# Designing a minibinder against N-acetylmuramic acid 6-phosphate etherase

The target is bacterial N-acetylmuramic acid 6-phosphate etherase.

Target sequence: MAENDETTESFPDPSRWLDQASDADALAIMADDQSGAIAAIRHAMPEIEAAAMAAFNRLHSGSGRLIYAGAGTSIRIGVQDGVELTPTFGWPRDRTGFLIAGGPDALMRSVEGAEDSADAGMDAVKAALVKADDVVIGLAASGSTPFTCAVLSEARKRGALSIGIANNPDGRVQAVAEIGITLATGGEVVAGSTRMKAGTAQKICLNMISTLIMVRMGKVRNGMMVAMQASNAKLRQRQKRIDAALQSGITPQ

Starting minibinder: MSKRDDYDFDNDDFEQLLEFWRFIFGESIDEDSLLDFLDKNGMSGKELYDFFDDNFGFKAFFDS

In silico complex, binder last:
Amino acid sequence: MAENDETTESFPDPSRWLDQASDADALAIMADDQSGAIAAIRHAMPEIEAAAMAAFNRLHSGSGRLIYAGAGTSIRIGVQDGVELTPTFGWPRDRTGFLIAGGPDALMRSVEGAEDSADAGMDAVKAALVKADDVVIGLAASGSTPFTCAVLSEARKRGALSIGIANNPDGRVQAVAEIGITLATGGEVVAGSTRMKAGTAQKICLNMISTLIMVRMGKVRNGMMVAMQASNAKLRQRQKRIDAALQSGITPQ
Amino acid sequence: MSKRDDYDFDNDDFEQLLEFWRFIFGESIDEDSLLDFLDKNGMSGKELYDFFDDNFGFKAFFDS
Repeated sequence: MAENDETTESFPDPSRWLDQASDADALAIMADDQSGAIAAIRHAMPEIEAAAMAAFNRLHSGSGRLIYAGAGTSIRIGVQDGVELTPTFGWPRDRTGFLIAGGPDALMRSVEGAEDSADAGMDAVKAALVKADDVVIGLAASGSTPFTCAVLSEARKRGALSIGIANNPDGRVQAVAEIGITLATGGEVVAGSTRMKAGTAQKICLNMISTLIMVRMGKVRNGMMVAMQASNAKLRQRQKRIDAALQSGITPQ
Repeated sequence: MSKRDDYDFDNDDFEQLLEFWRFIFGESIDEDSLLDFLDKNGMSGKELYDFFDDNFGFKAFFDS
């Protein structure tokens, strides 16, 4: 039986076992492996473009939300992306949402069994009152996480735009969602540790989708954030530098 | 000078934590879920504030 070396669960070649490498070689192996995240992004570019444009059109035409859903590392990456949209671009807080397997405890630790509950996924969509104006992005490195699949399936039934992102080519999240994105990162240098390359690719993908949406919403002009909220000293200093550079023609440091 | 940098972790800091909590977990989640989380994890409000700020930019999220 041929082993599928292209999955997130593939075993690393023995020549790349970190535990048998020098510290310098182990670090180099890990760093070099991360180039696979960018390669996966480039191969998925048509899917990422389709998802971003569909999401922009849905969000631009109404008052719906951009909602991130998932379990484990994937949803932590989603939360990180979503909470930054307001301070970075002025995106309204009430137009961002999160559906997190295992609730608050999942932010601090693995919650046993949380990702395996399809019922919890369906209930999360109901409790969030997901509607046709909404965009729901579900992330699952394996592509088969029952919570995330149920969120995407139920959101789709309610008429929301559903986008399923996975790191395996035939993931169920891509199949149940209206738009699927496959970030084919393959095996990790530590077998099954999808917090590594797979997580990196998810981070990049979400960042690209959300940033392109914000660009098309008019939150960026000439490569600069025009709606940034100058809400602390660091942001106020950055705003002053941008304003000065635009007036004098000198690139901000 | 920033007024938020001068706050000790008092009622105002708790209200910001609760607002962020509800932003993440839903507007209907009650205050007790936050307090239970602090107890369960052995965290002070300041420790949770610092965790959210370090990982999610909590301070900048509310400064305006």

Every structure and effect described here is a computational prediction, and none rests on a binding measurement.

## Contacts with the target's R109 and R93

The first mutant carries N41->E in binder helix 2, where the asparagine hydrogen-bonds to the target's R109. The change is predicted to be neutral, so the starting design remains the incumbent, the best design so far. E41 forms a salt bridge with R109 and rests against the target's M108, but it also lies near the target's negatively charged D105. Attraction and repulsion may roughly cancel.

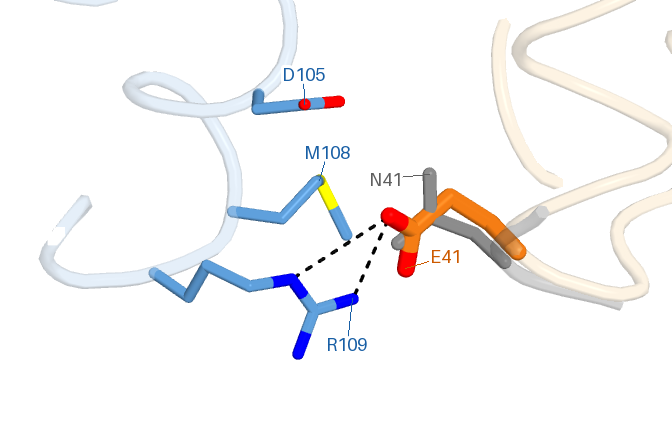
N41->E beside target D105, M108 and R109, with the old side chain in gray, the new one in orange and target residues in blue. Throughout, dashed lines are the polar contacts of just the one model drawn; the text counts only contacts that most of the models share.

E19->D shortens an acidic side chain in helix 1 that forms a salt bridge with the target's R93. The mutation is predicted to be tolerated, with no gain, and is not kept. Aspartate only grazes R93, and the backbone hydrogen bond from binder F61 to that arginine also disappears. The salt bridge seems to contribute little, as is common for ion pairs that compete with water.

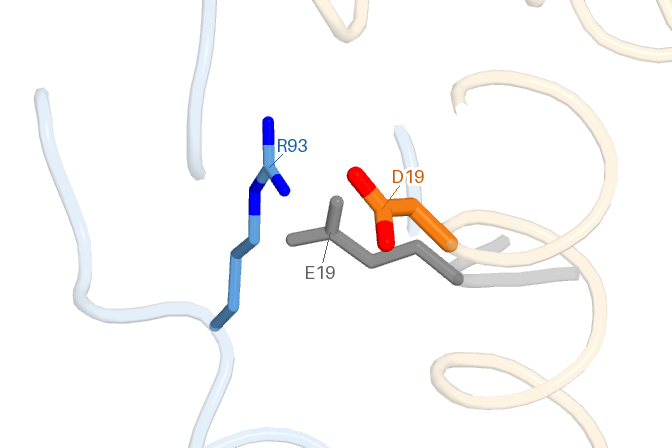
E19->D with target R93.

F62->M replaces a helix 4 phenylalanine that lies against the same target arginine. The modelled interface improves, and this mutant becomes the incumbent. Methionine itself hardly contacts R93, but other binder residues gain: N55 makes a backbone hydrogen bond to target Q80, F56 reaches target L107, and F61 meets target V83. A flexible chain in place of a rigid ring may let helices 3 and 4 settle more closely onto the target.

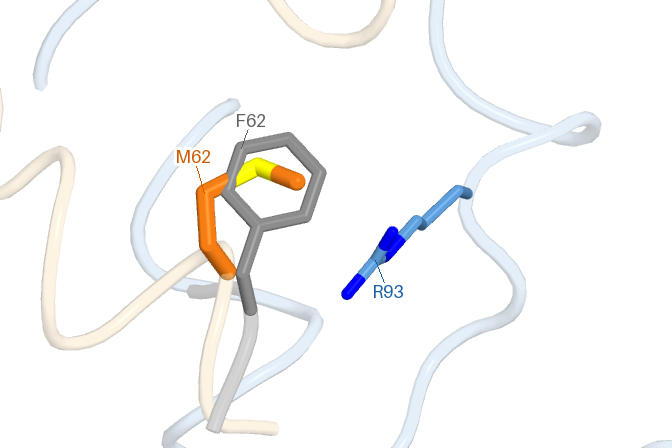
F62->M with target R93.

## The surface around the target's P104 and D105

In helix 1, F25 covers the target's I100, G103, P104 and L107. The mutant F25->T is predicted to be strongly deleterious and is discarded. Threonine retains only the contact with P104. A small, partly polar side chain cannot span this nonpolar patch, so the likely cost is the loss of much buried hydrophobic surface.

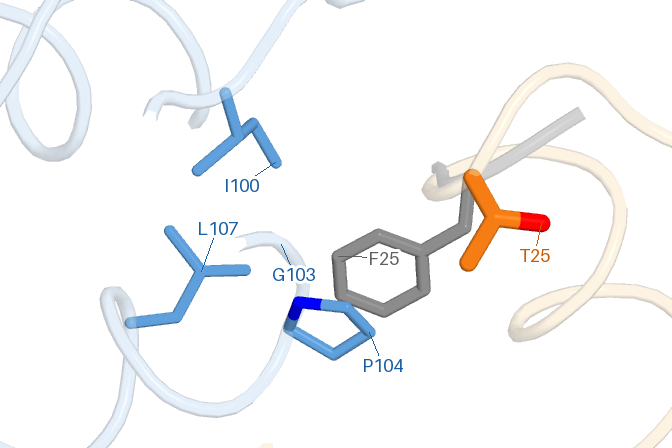
F25->T among target I100, G103, P104 and L107.

K40->N removes the helix 2 lysine that pairs with the target's D105. Predicted affinity is essentially unchanged, and the incumbent stays. N40 has no lasting contact with the target, while its binder neighbour N41 picks up a hydrogen bond to D105. Either that bond compensates or the salt bridge is worth little to begin with.

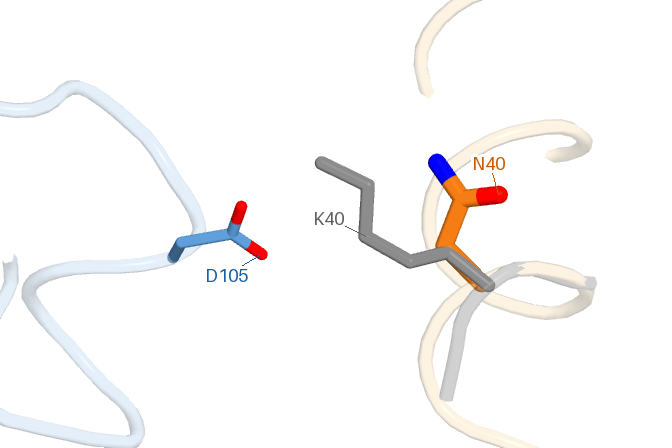
K40->N with target D105.

## The surface around the target's V83 and P87

A60->G removes a methyl group in helix 4 that only brushes the target's P87. This is predicted to be neutral and is not carried forward. Glycine is just as marginal a contact, so the methyl group probably buries too little surface to matter.

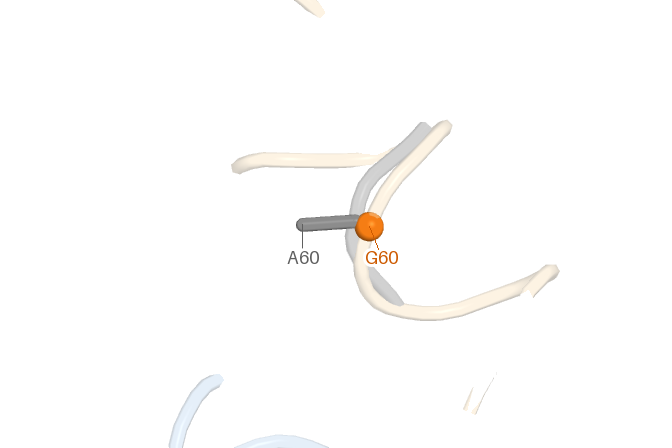
A60->G, with the old binder laid onto the new pose and no target residue near enough to draw.

The next mutant combines E19->D with F20->L in helix 1. In the incumbent, E19 pairs with target R93 and F20 sits against target V83. The modelled interface deteriorates sharply, and both mutations are dropped.

Neither new side chain holds a contact with the target. Binder F23 also loses V83 and binder I24 loses target F98, while binder F56 and F58 find new partners, suggesting that the packing rearranges. Because E19->D alone is tolerated in the starting design, suspicion falls on F20->L, although that mutation is never tested by itself.

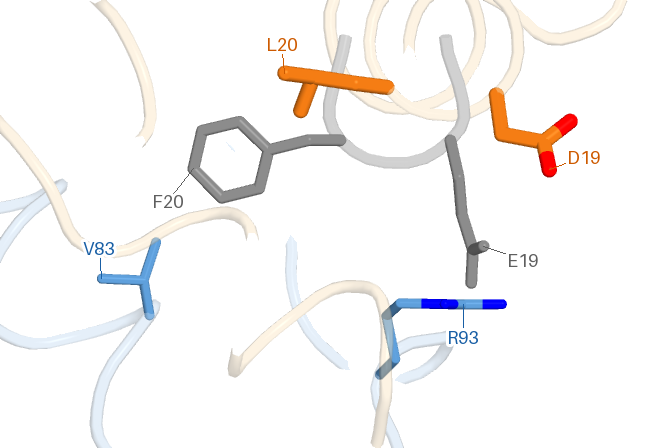
E19->D and F20->L with target V83 and R93.

F56->I puts a branched aliphatic residue in helix 3, where the ring contacts the target's V79, Q80 and L107. It is expected to reduce affinity, so phenylalanine stays. Isoleucine makes only glancing contact with target V79 and V83, and the backbone bond from binder N55 to Q80 is lost. Hydrophobicity alone appears insufficient here, and the reach and flat face of a ring probably matter.

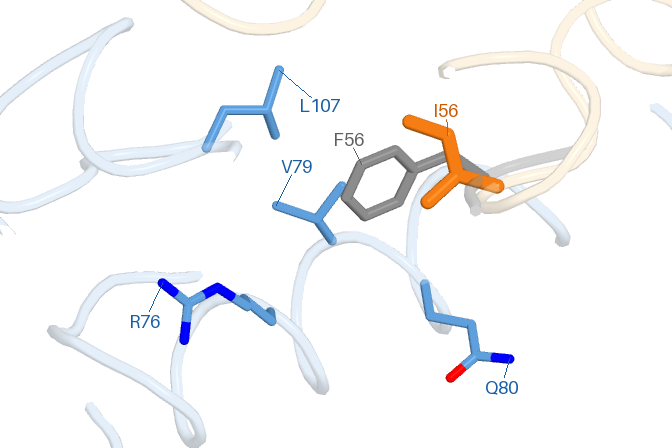
F56->I near target R76, V79, Q80 and L107.

## Helix 2 and the binder's C terminus

F37->R and N41->M change helix 2 together. F37 lies across the target's P104, D105 and M108, and N41 hydrogen-bonds to its R109. The pair is predicted to be severely damaging and is not retained.

R37 forms a salt bridge with D105, while binder K40 loses its own, and M41 contacts M108. Farther away, binder F20 and F23 both leave target V83. Trading an aromatic cover for a charge plausibly weakens the hydrophobic interface despite some new packing elsewhere, but the effects of the two mutations cannot be separated.

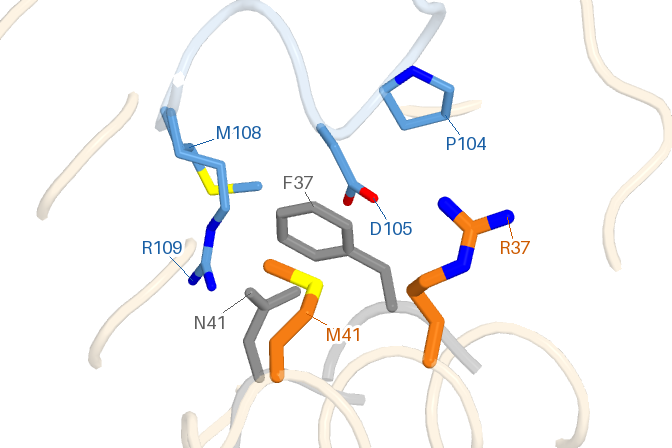
F37->R and N41->M with target P104, D105, M108 and R109.

S64->Y enlarges the binder's terminal residue, which touches the target's T86 and P87. The prediction is deleterious, and serine is kept. Yet tyrosine preserves those contacts, also packs against target G90 and Q229, and makes backbone hydrogen bonds with target R93 and Q229. The contacts do not explain this result: a more extensive modelled interface is not necessarily a better one.

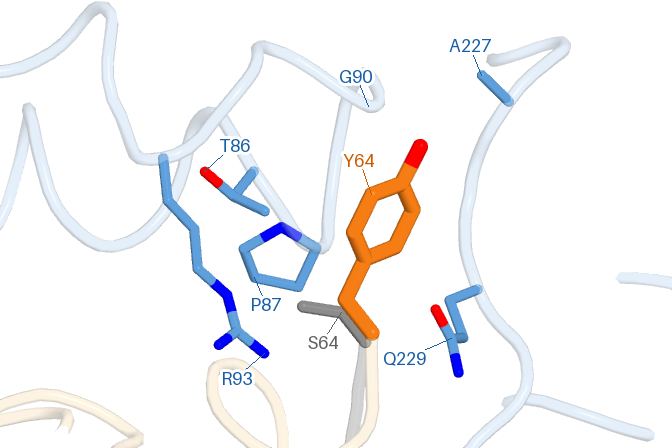
S64->Y near target T86, P87, G90, R93 and Q229.

## The surface around the target's L107 and M108

F56->Y adds a hydroxyl to the helix 3 ring that contacts target V79, Q80 and L107. This mutation is expected to enhance affinity, and it joins F62->M in the incumbent. Tyrosine preserves the packing and adds a hydrogen bond to the backbone of L107. Together with the isoleucine result, this suggests that the ring supplies the fit and positions the hydroxyl next to a partner. A polar group in an interface generally needs such a partner to repay the cost of shedding water.

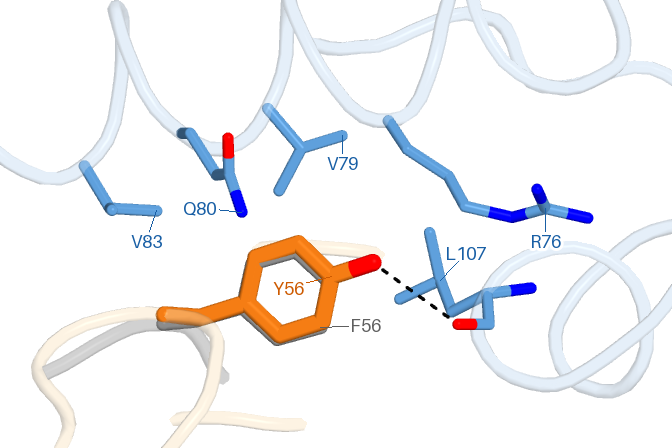
F56->Y near target R76, V79, Q80, V83 and L107.

Also in helix 3, F51 rests on the target's L107 and M108. With F51->I the modelled interface deteriorates, and the incumbent stands. Isoleucine still touches M108 but no longer reaches L107. As at binder position 56, the shorter branched side chain seems unable to fill the space of a ring.

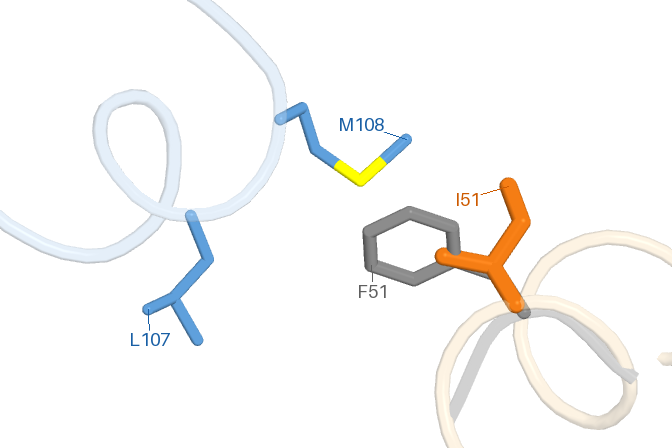
F51->I with target L107 and M108.

## The target's strands and the flanking contacts

F23->Y in helix 1 is paired with A60->L in helix 4. F23 is packed against the target's V83, R93, T96 and F98, whereas A60 only skims its P87. A large reduction in affinity is expected, and neither mutation is adopted.

Y23 hydrogen-bonds to T96 but loses V83, and L60 now packs against P87. The hydroxyl may shift the ring out of its seat, or leucine may crowd helix 4. Glycine's neutrality at position 60 says nothing about a larger residue there, so the cause remains open.

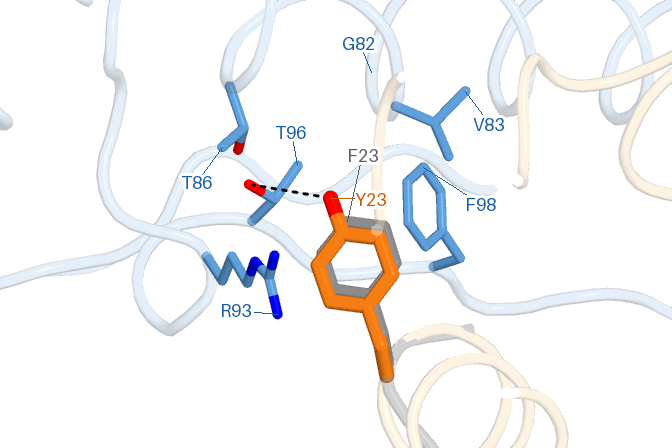
F23->Y near target V83, T86, R93, T96 and F98.

N41->W brings a bulky ring to the helix 2 position that hydrogen-bonds to target R109. It is predicted to be damaging, so asparagine remains. Tryptophan packs against the target's D105, M108 and R109 and hydrogen-bonds to D105, but binder Y56 loses both its packing and its hydrogen bond with target L107. The added bulk may displace the binder enough to spoil a more valuable contact, a cost not seen with the smaller glutamate.

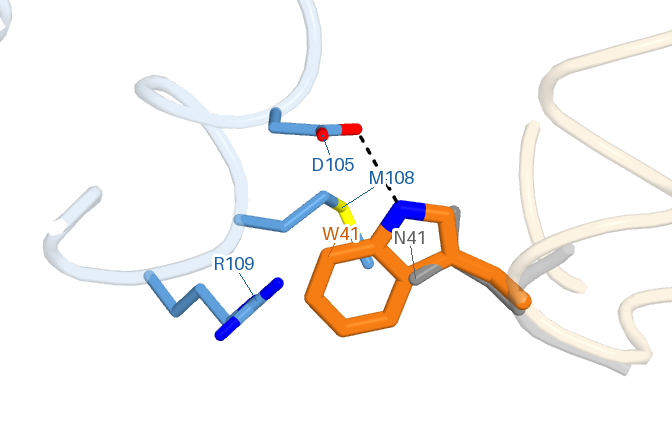
N41->W with target D105, M108 and R109.

I24->L and I29->M arrive together. I24, in helix 1, contacts the target's F98, while I29, in the following loop, has no stable target contact. The combination is predicted to be advantageous, and both mutations enter the incumbent.

L24 keeps the contact with F98, M29 lightly touches target P104, and binder M62 gains a backbone hydrogen bond to target R93. Leucine generally suits a helix better than isoleucine, and methionine may adjust the loop's packing. The contacts change little, however, and neither mutation can be credited alone.

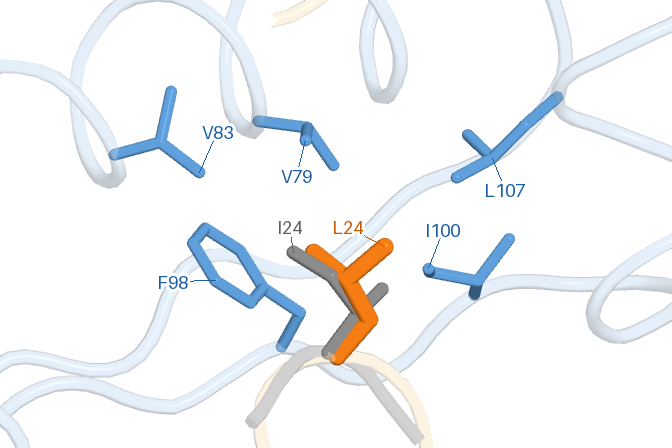
I24->L near target V79, V83, F98, I100 and L107.

F61->Y adds a hydroxyl to a helix 4 ring that contacts the target's V83, T86 and R93, at a position that also makes a backbone hydrogen bond with R93. The mutation is expected to reduce affinity and is left out. Y61 keeps the R93 interactions but loses V83 and T86, and binder F23 loses its contact with R93. Unlike at position 56, the hydroxyl gains no hydrogen bond to the target, and accommodating it probably pushes the ring away.

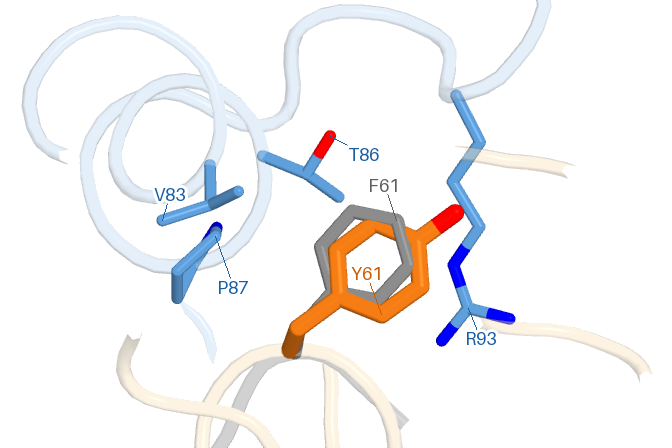
F61->Y with target V83, T86, P87 and R93.

## What the target wants from a binder

The best design overall carries I24->L, I29->M, F56->Y and F62->M. Its interface is modelled with confidence and is predicted to be much better than that of the starting design.

Final minibinder: MSKRDDYDFDNDDFEQLLEFWRFLFGESMDEDSLLDFLDKNGMSGKELYDFFDDNYGFKAFMDS

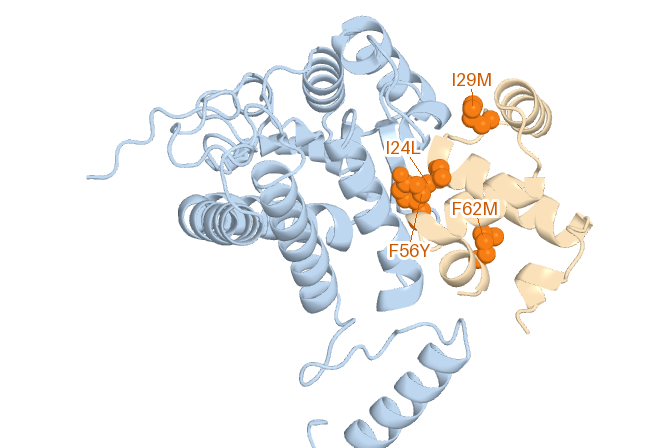
The final complex, with the target in pale blue, the binder in pale orange and side chains that differ from the start as orange spheres.

The predictions favor broad aromatic coverage of the target's nonpolar surface. On the binder, that means F25 over target I100, G103, P104 and L107, F51 over L107 and M108, and F61 against V83, T86 and R93. Position 56 does best with tyrosine, whose hydroxyl reaches the target's L107 backbone. Binder F20, F23 and F37 also look worth preserving, though the evidence comes only from double mutants. Flexible methionine is preferred to phenylalanine at 62, and L24 and M29 are favored as a pair.

The binder's salt bridges from E19 and K40 appear individually dispensable, and position 60 accepts alanine or glycine. The predictions argue against shrinking the rings at 25, 51 and 56, adding a hydroxyl at 61, and placing bulky aromatics at 41 or 64. On this target, a new contact seems most useful when it leaves the existing hydrophobic packing intact.